# Reading a minibinder interface with a periplasmic heavy metal sensor

The starting design was a 69-residue minibinder of three helices, lying against the helices of a periplasmic heavy metal sensor from Verrucomicrobiota. All structures and changes in binding described here were predicted by computation, not observed in experiments.

Target sequence: MKKSLLFALALGAALACSPSTQAQEKKEGRGRQTVEERMKQLSEALKLTDEQKAKLEPILKEEGEKLRAIFGDANASREEKGKKMQEARKDIAAKVKAVLTPEQAEKYEKLQAEIAAKRKKQ

Starting binder: SAVMRALRDIVRDFMDLARDMDPFQAALLREIAREEMEEVVRENGADSPEIRRYLQEMIQRMEQFVANN

Binder helices 1 and 2 surrounded the target's F71 with I10, F14, L17, L29, I32 and A33. Around this nonpolar patch, acidic binder residues formed salt bridges with the target's R30, R38, R68 and R78. The loop between those helices and the binder's C terminus both reached target R119. Every substitution below was in the binder, and each mutant was built on the running best, initially the starting design.

## The C terminus

The first mutant, N69L, replaced an asparagine that rested against target R119. Predicted affinity went up, and this became the running best. L69 kept that contact and added a backbone hydrogen bond to target K118. Leucine probably suited the nonpolar stem of the arginine.

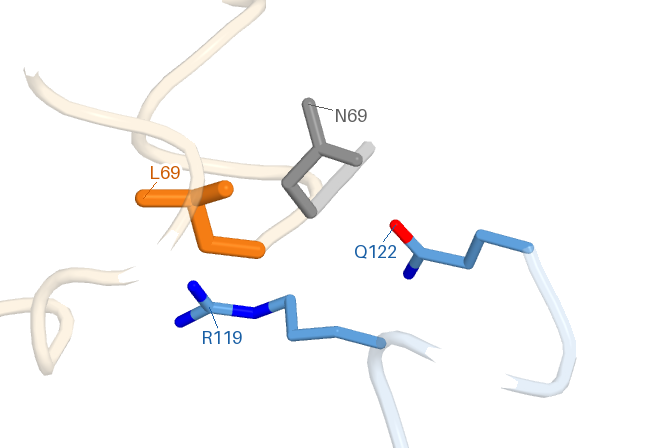
N69L with target R119 and Q122; in the close-ups, old side chains are gray, new ones orange and target residues blue. In every panel, a dashed line is a polar contact in that particular model; the discussion ignores those that don't recur across predictions.

## The faces of helices 1 and 2

L17E, R34P and R42E came together. L17 had lain against target F71, K81 and M85, while R34 and R42 sat near the like charges of target R30 and K27. Predicted engagement fell far below the running best. E17 hydrogen-bonded to the backbone of target G82 but lost F71 and K81, and the other new residues made little contact. A charge in the nonpolar patch and a proline within a helix were both plausible causes.

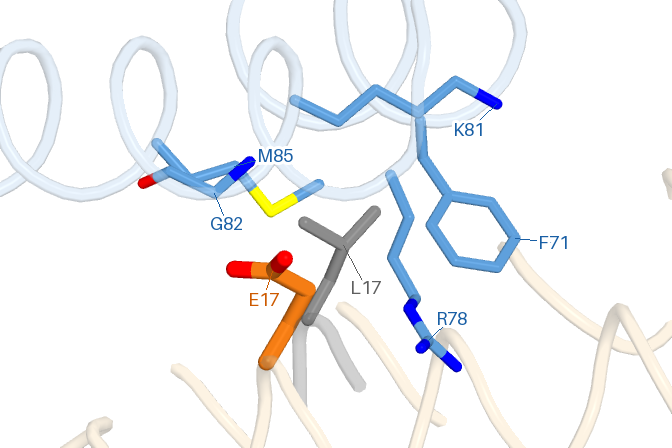
L17E with target F71, R78, K81, G82 and M85.

F14N and F24V removed two aromatic rings, one on target F71 and the other across target E37, R38 and Q41. With both in place, the binder was predicted to underperform the running best by a wide margin. N14 still touched F71, and V24 lost only E37. The smaller side chains may have buried too little nonpolar surface.

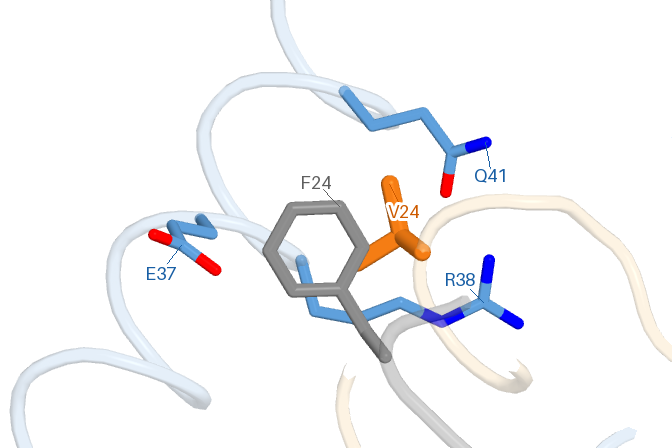
F24V with target E37, R38 and Q41.

Next came L28R, I32R and E35D. L28 had touched target T34; I32 had touched target L67, R68 and F71; and E35 had met target K27 and bridged to R68. This mutant looked like a worse binder in the model. R28 shifted to target G31 and G64, while R32 lost L67 and sat beside the positive R68. The added positive charge probably outweighed a new salt bridge from D35 to target R30.

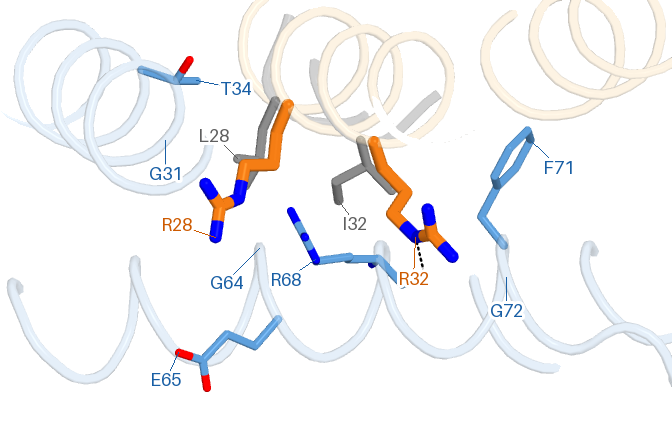
L28R and I32R with target G31, T34, G64, E65, R68, F71 and G72.

L17Y, A27K and N68H changed the leucine on target F71, K81 and M85, along with residues that only grazed target T34 and Q122. Together they improved predicted affinity, and all three entered the running best. Y17 kept the leucine's partners, reached target G82 and hydrogen-bonded to the backbone of target R78. Binder K27 and H68 remained peripheral, so tyrosine was the likeliest contributor, though it was not tested alone.

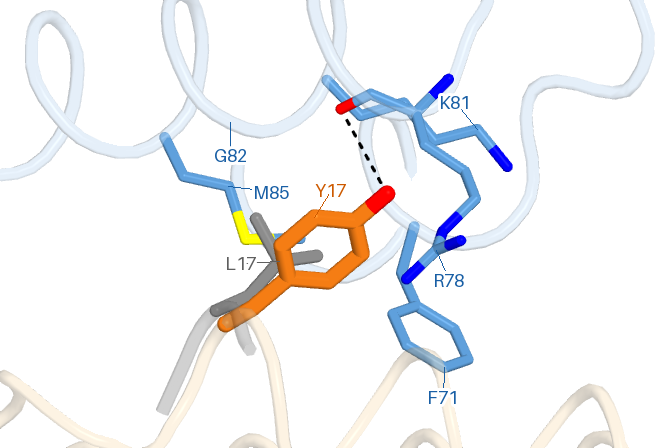
L17Y with target F71, R78, K81, G82 and M85.

## The polar rim and the loop

D16H and Q25D altered a salt bridge to target R78 and hydrogen bonds to target E63 and R89, respectively. Predicted affinity stayed about level, and the running best was retained. H16 merely rested on R78. D25 bridged to target R38 and R89 but lay near the negative E63, so gains and losses may have cancelled.

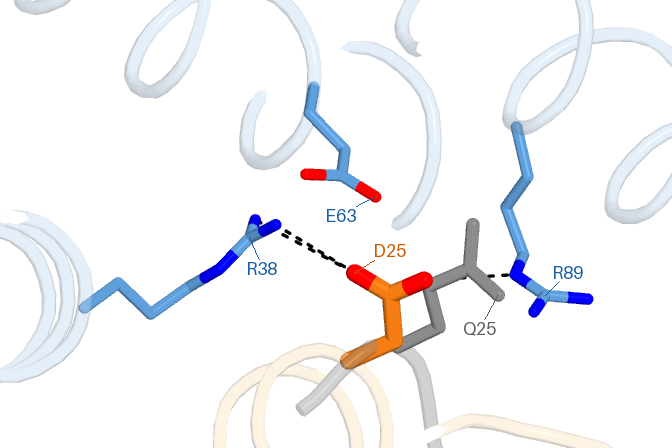
Q25D with target R38, E63 and R89.

Q25D, again replacing the partner of target E63 and R89, was then combined with R12D and R34Q, which removed arginines lying against target R78 and R30. Modelled engagement was comparable to the running best, which stayed in place. D25 made the same trade, D12 hardly reached R78, and Q34 remained on R30. Removing the like-charge pairs brought no evident net benefit, perhaps because solvent already screened them.

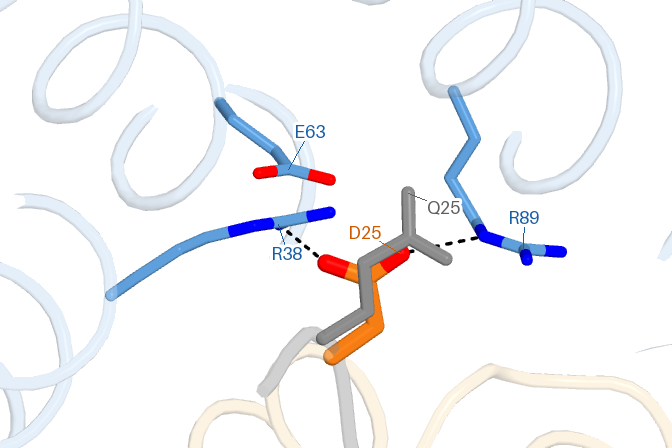
Q25D with target R38, E63 and R89.

M21Y replaced a loop methionine that lay on target R89 and hydrogen-bonded through its backbone to target R119. With tyrosine there, the binder was predicted to underperform the running best. Y21 kept both contacts and added target L67 and the backbone of M85, but binder Q25 lost its hydrogen bond to R89. The rigid ring may have disturbed its neighbour; extra contacts did not ensure a better fit.

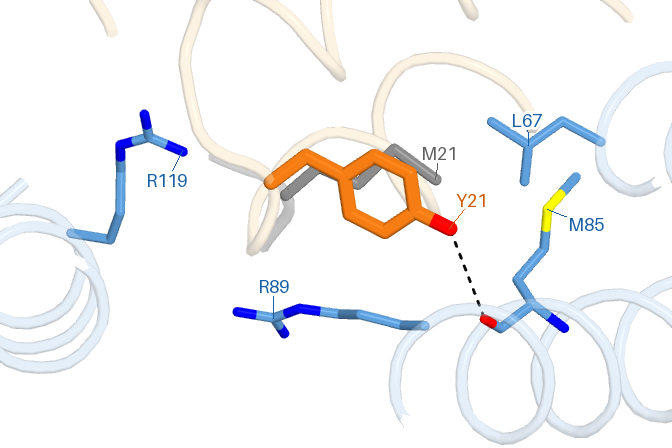
M21Y with target L67, M85, R89 and R119.

## Around the target's F71

A33V enlarged a residue touching target F71, and R42Q removed a positive charge near target K27. The mutant looked like a worse binder in the prediction. V33 still touched F71, but binder F14 and I32 no longer did, and Y17 lost its hydrogen bond to target R78. Q42 had no stable partner. Branched valine probably crowded a spot that suited alanine.

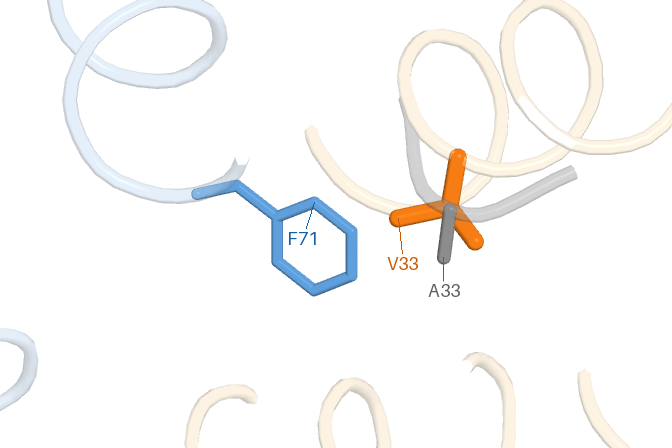
A33V with target F71.

L29K replaced the leucine that lay against target F71 and M85. Introduced alone, it severely compromised predicted affinity. No reliable binding arrangement emerged, so its contacts could not be read. Burying a charge between two nonpolar side chains was the likely problem.

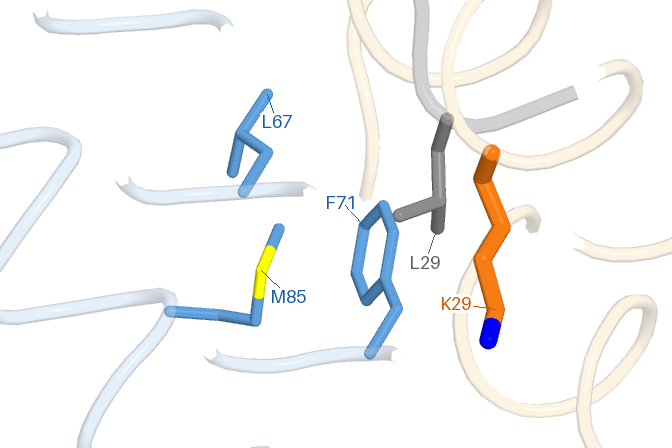
L29K with target L67, F71 and M85.

## Along helix 2 and its neighbours

M21A, L28Y and E36L changed three contacts: M21 with target R89 and R119, L28 with target T34, E63, G64 and L67, and E36 with target F71. Predicted affinity dropped sharply, and the binder shifted on the target. A21 lost R89, Y28 lost E63, and L36 stayed on F71. A gap at position 21 or an awkward ring at 28 could have been responsible.

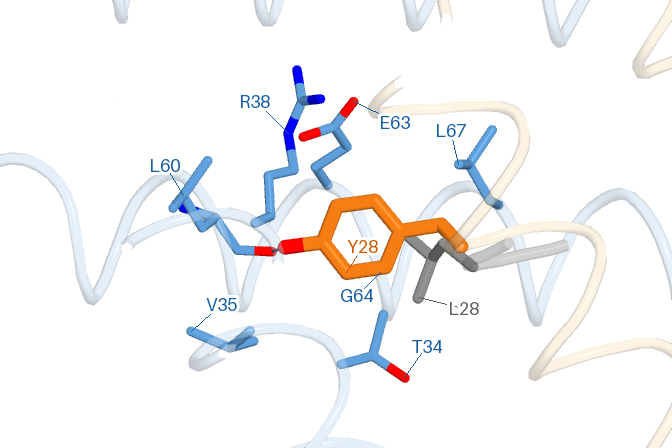
L28Y with target T34, V35, R38, L60, E63, G64 and L67.

D20S and F24Y replaced an aspartate bridged to target R89 and a ring lying on target R38 and Q41. Predicted engagement was similar to the running best, and neither was carried forward. S20 held R89 through hydrogen bonds, and Y24 kept the ring's contacts while adding target E37. Each apparently preserved its predecessor's role.

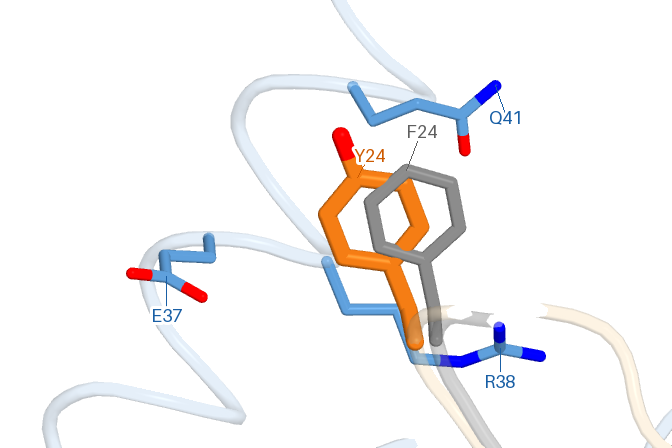
F24Y with target E37, R38 and Q41.

Y17M and Q25Y replaced the tyrosine spanning target F71, R78, K81, G82 and M85, and the glutamine bonded to target E63 and R89. With these in place, the binder was predicted to fall far short of the running best, and it sat differently. M17 lost R78 and G82. Y25 reached target R38 and L67, but binder D20, M21 and D22 each lost a contact, suggesting that the ring displaced the loop.

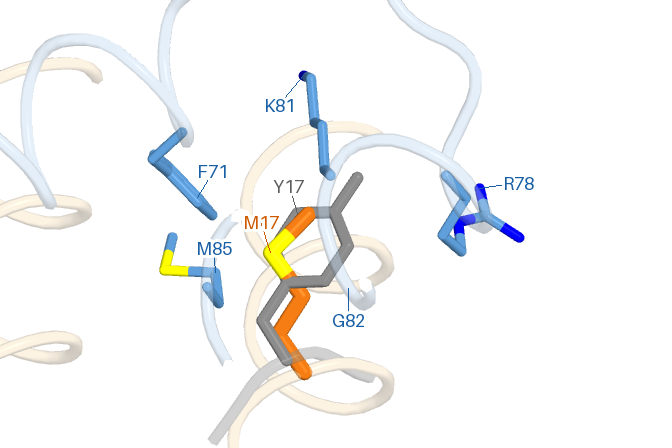
Y17M with target F71, R78, K81, G82 and M85.

F24E and I32V changed the ring on target R38 and Q41 and the isoleucine on target L67, R68 and F71. The model made this look like a worse binder. E24 kept its partners but approached the negative target E37, while the shorter V32 lost L67. Either could have contributed.

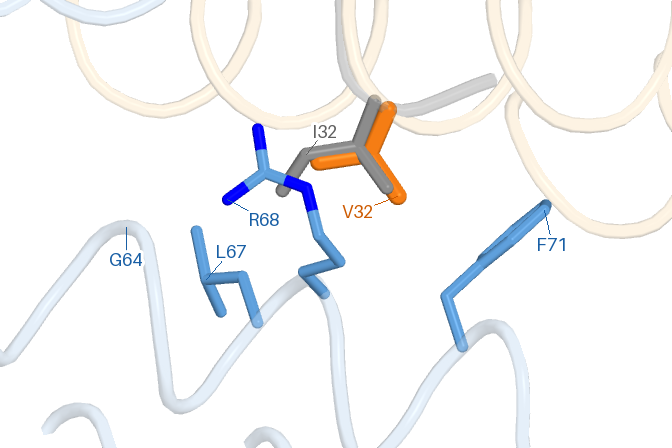
I32V with target G64, L67, R68 and F71.

A18V, K27A and E31Q altered a slight contact with target R119, slight contacts with target T34 and E37, and a contact with target R30, respectively. Together they greatly reduced predicted affinity. V18 gained a backbone hydrogen bond to R119, A27 stayed peripheral, and Q31 moved to T34. Binder E38 lost its bridge to R30, and E35 its contact with target K27. Weaker pairing with this basic patch may have mattered, but the contacts did not fully explain so large a loss.

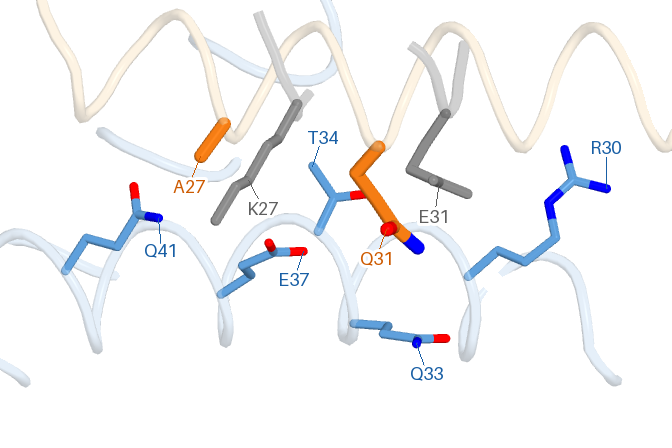
E31Q and K27A with target R30, Q33, T34, E37 and Q41.

F14M, R34H and R42K replaced residues on target F71, on target R30 and near target K27. Predicted affinity was essentially flat, leaving the running best unchanged. M14 and H34 kept their partners, K42 had none, and binder E38 lost its bridge to R30. Methionine apparently supplied the nonpolar bulk at position 14 that asparagine had lacked.

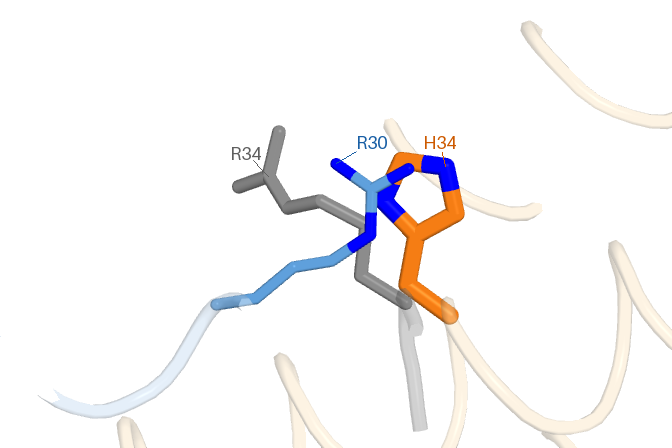
R34H with target R30.

F24Y, L28V and L69F changed the ring on target R38 and Q41, the leucine on target T34, E63, G64 and L67, and the terminal residue on target K118 and R119. Modelled engagement was reduced relative to the running best. Y24 kept its contacts, but V28 only brushed the target and F69 lost the hydrogen bond to K118. Since F24Y had been tolerated earlier, the other two were likelier causes.

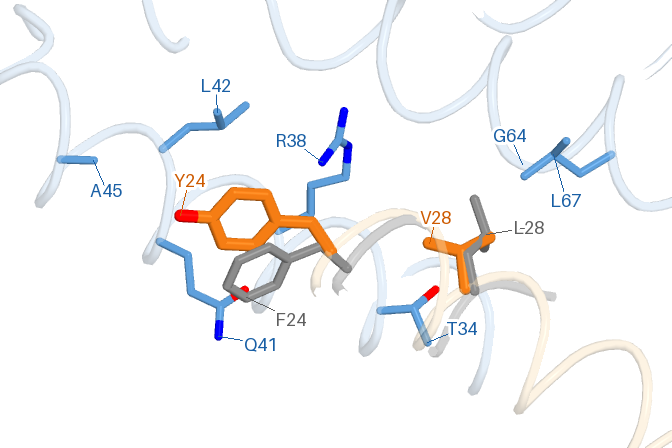
L28V and F24Y with target T34, R38, Q41, L42, A45, G64 and L67.

L28M and E35D replaced that same leucine, on target T34, E63, G64 and L67, and the glutamate touching target K27 and bridged to R68. With this pair, the binder was predicted to outperform the running best, and both were kept. M28 lay against target T34, V35, R38 and E63, while D35 bridged to both R30 and R68. Flexible, uncharged methionine may have fitted where arginine, tyrosine and valine had not. E35D had also appeared in a poorer mutant, and neither substitution was isolated.

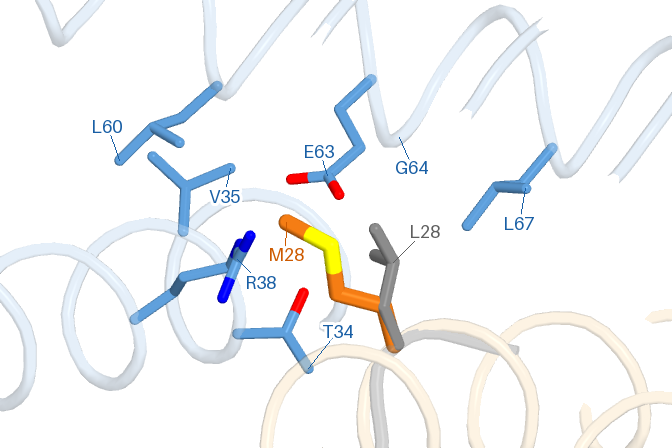
L28M with target T34, V35, R38, L60, E63, G64 and L67.

R42Y replaced an arginine that by then only skimmed target S20 and A23. This mutant looked neither better nor worse in the model and was not kept. Y42 touched target P19, a contact probably too peripheral to matter.

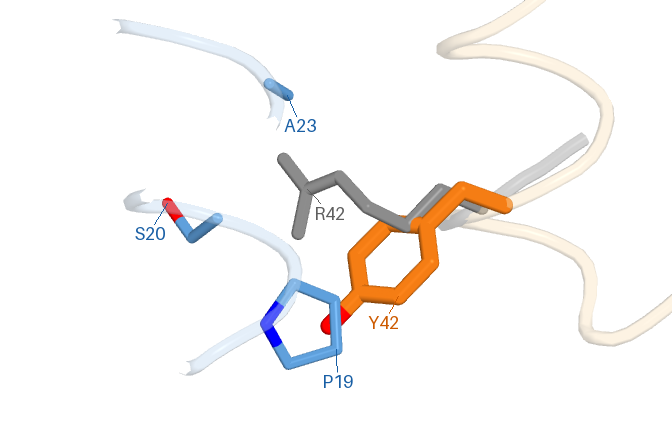
R42Y with target P19, S20 and A23.

## What the target asks of a binder

The best design carried L17Y, A27K, L28M, E35D, N68H and N69L. It was predicted to bind far better than the starting design, with a confidently modelled interface.

Best design: SAVMRALRDIVRDFMDYARDMDPFQAKMLREIARDEMEEVVRENGADSPEIRRYLQEMIQRMEQFVAHL

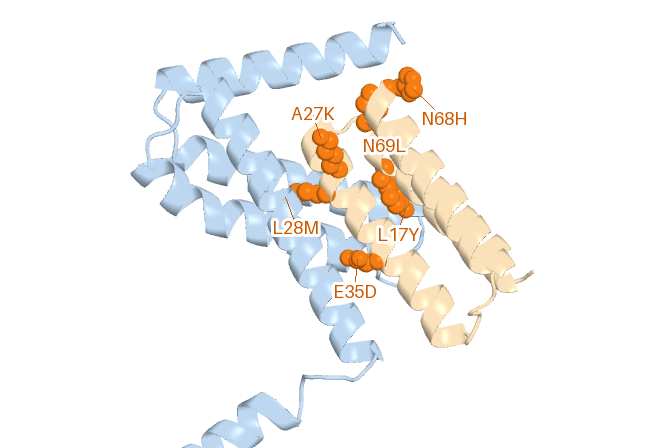
The whole final complex, with the target pale blue, the binder pale orange and side chains that differ from the start as orange spheres.

The predictions favored a close nonpolar fit around target F71: binder I10, phenylalanine or methionine at 14, leucine at 29, isoleucine at 32 and a small alanine at 33. Tyrosine at 17 extended this patch and added a hydrogen bond. Nearby, they favored an aromatic ring at 24, methionines at 21 and 28, and leucine at the C terminus.

At the rim, the favored design met the target's arginines with acids: binder D13 and D16 at R78, D20 at R89, D22 at R38, and E31, D35 and E38 at R30, with D35 also reaching R68. Binder positions 12, 16, 20, 34 and 42 tolerated some change.

The predictions argued against charges at 17, 28, 29 and 32, large rings at 21, 25 and 28, smaller side chains at 24, 28 and 32, and proline within helix 2. Only the warnings about L29K and M21Y rested on single substitutions; the others were inferred from combined mutants.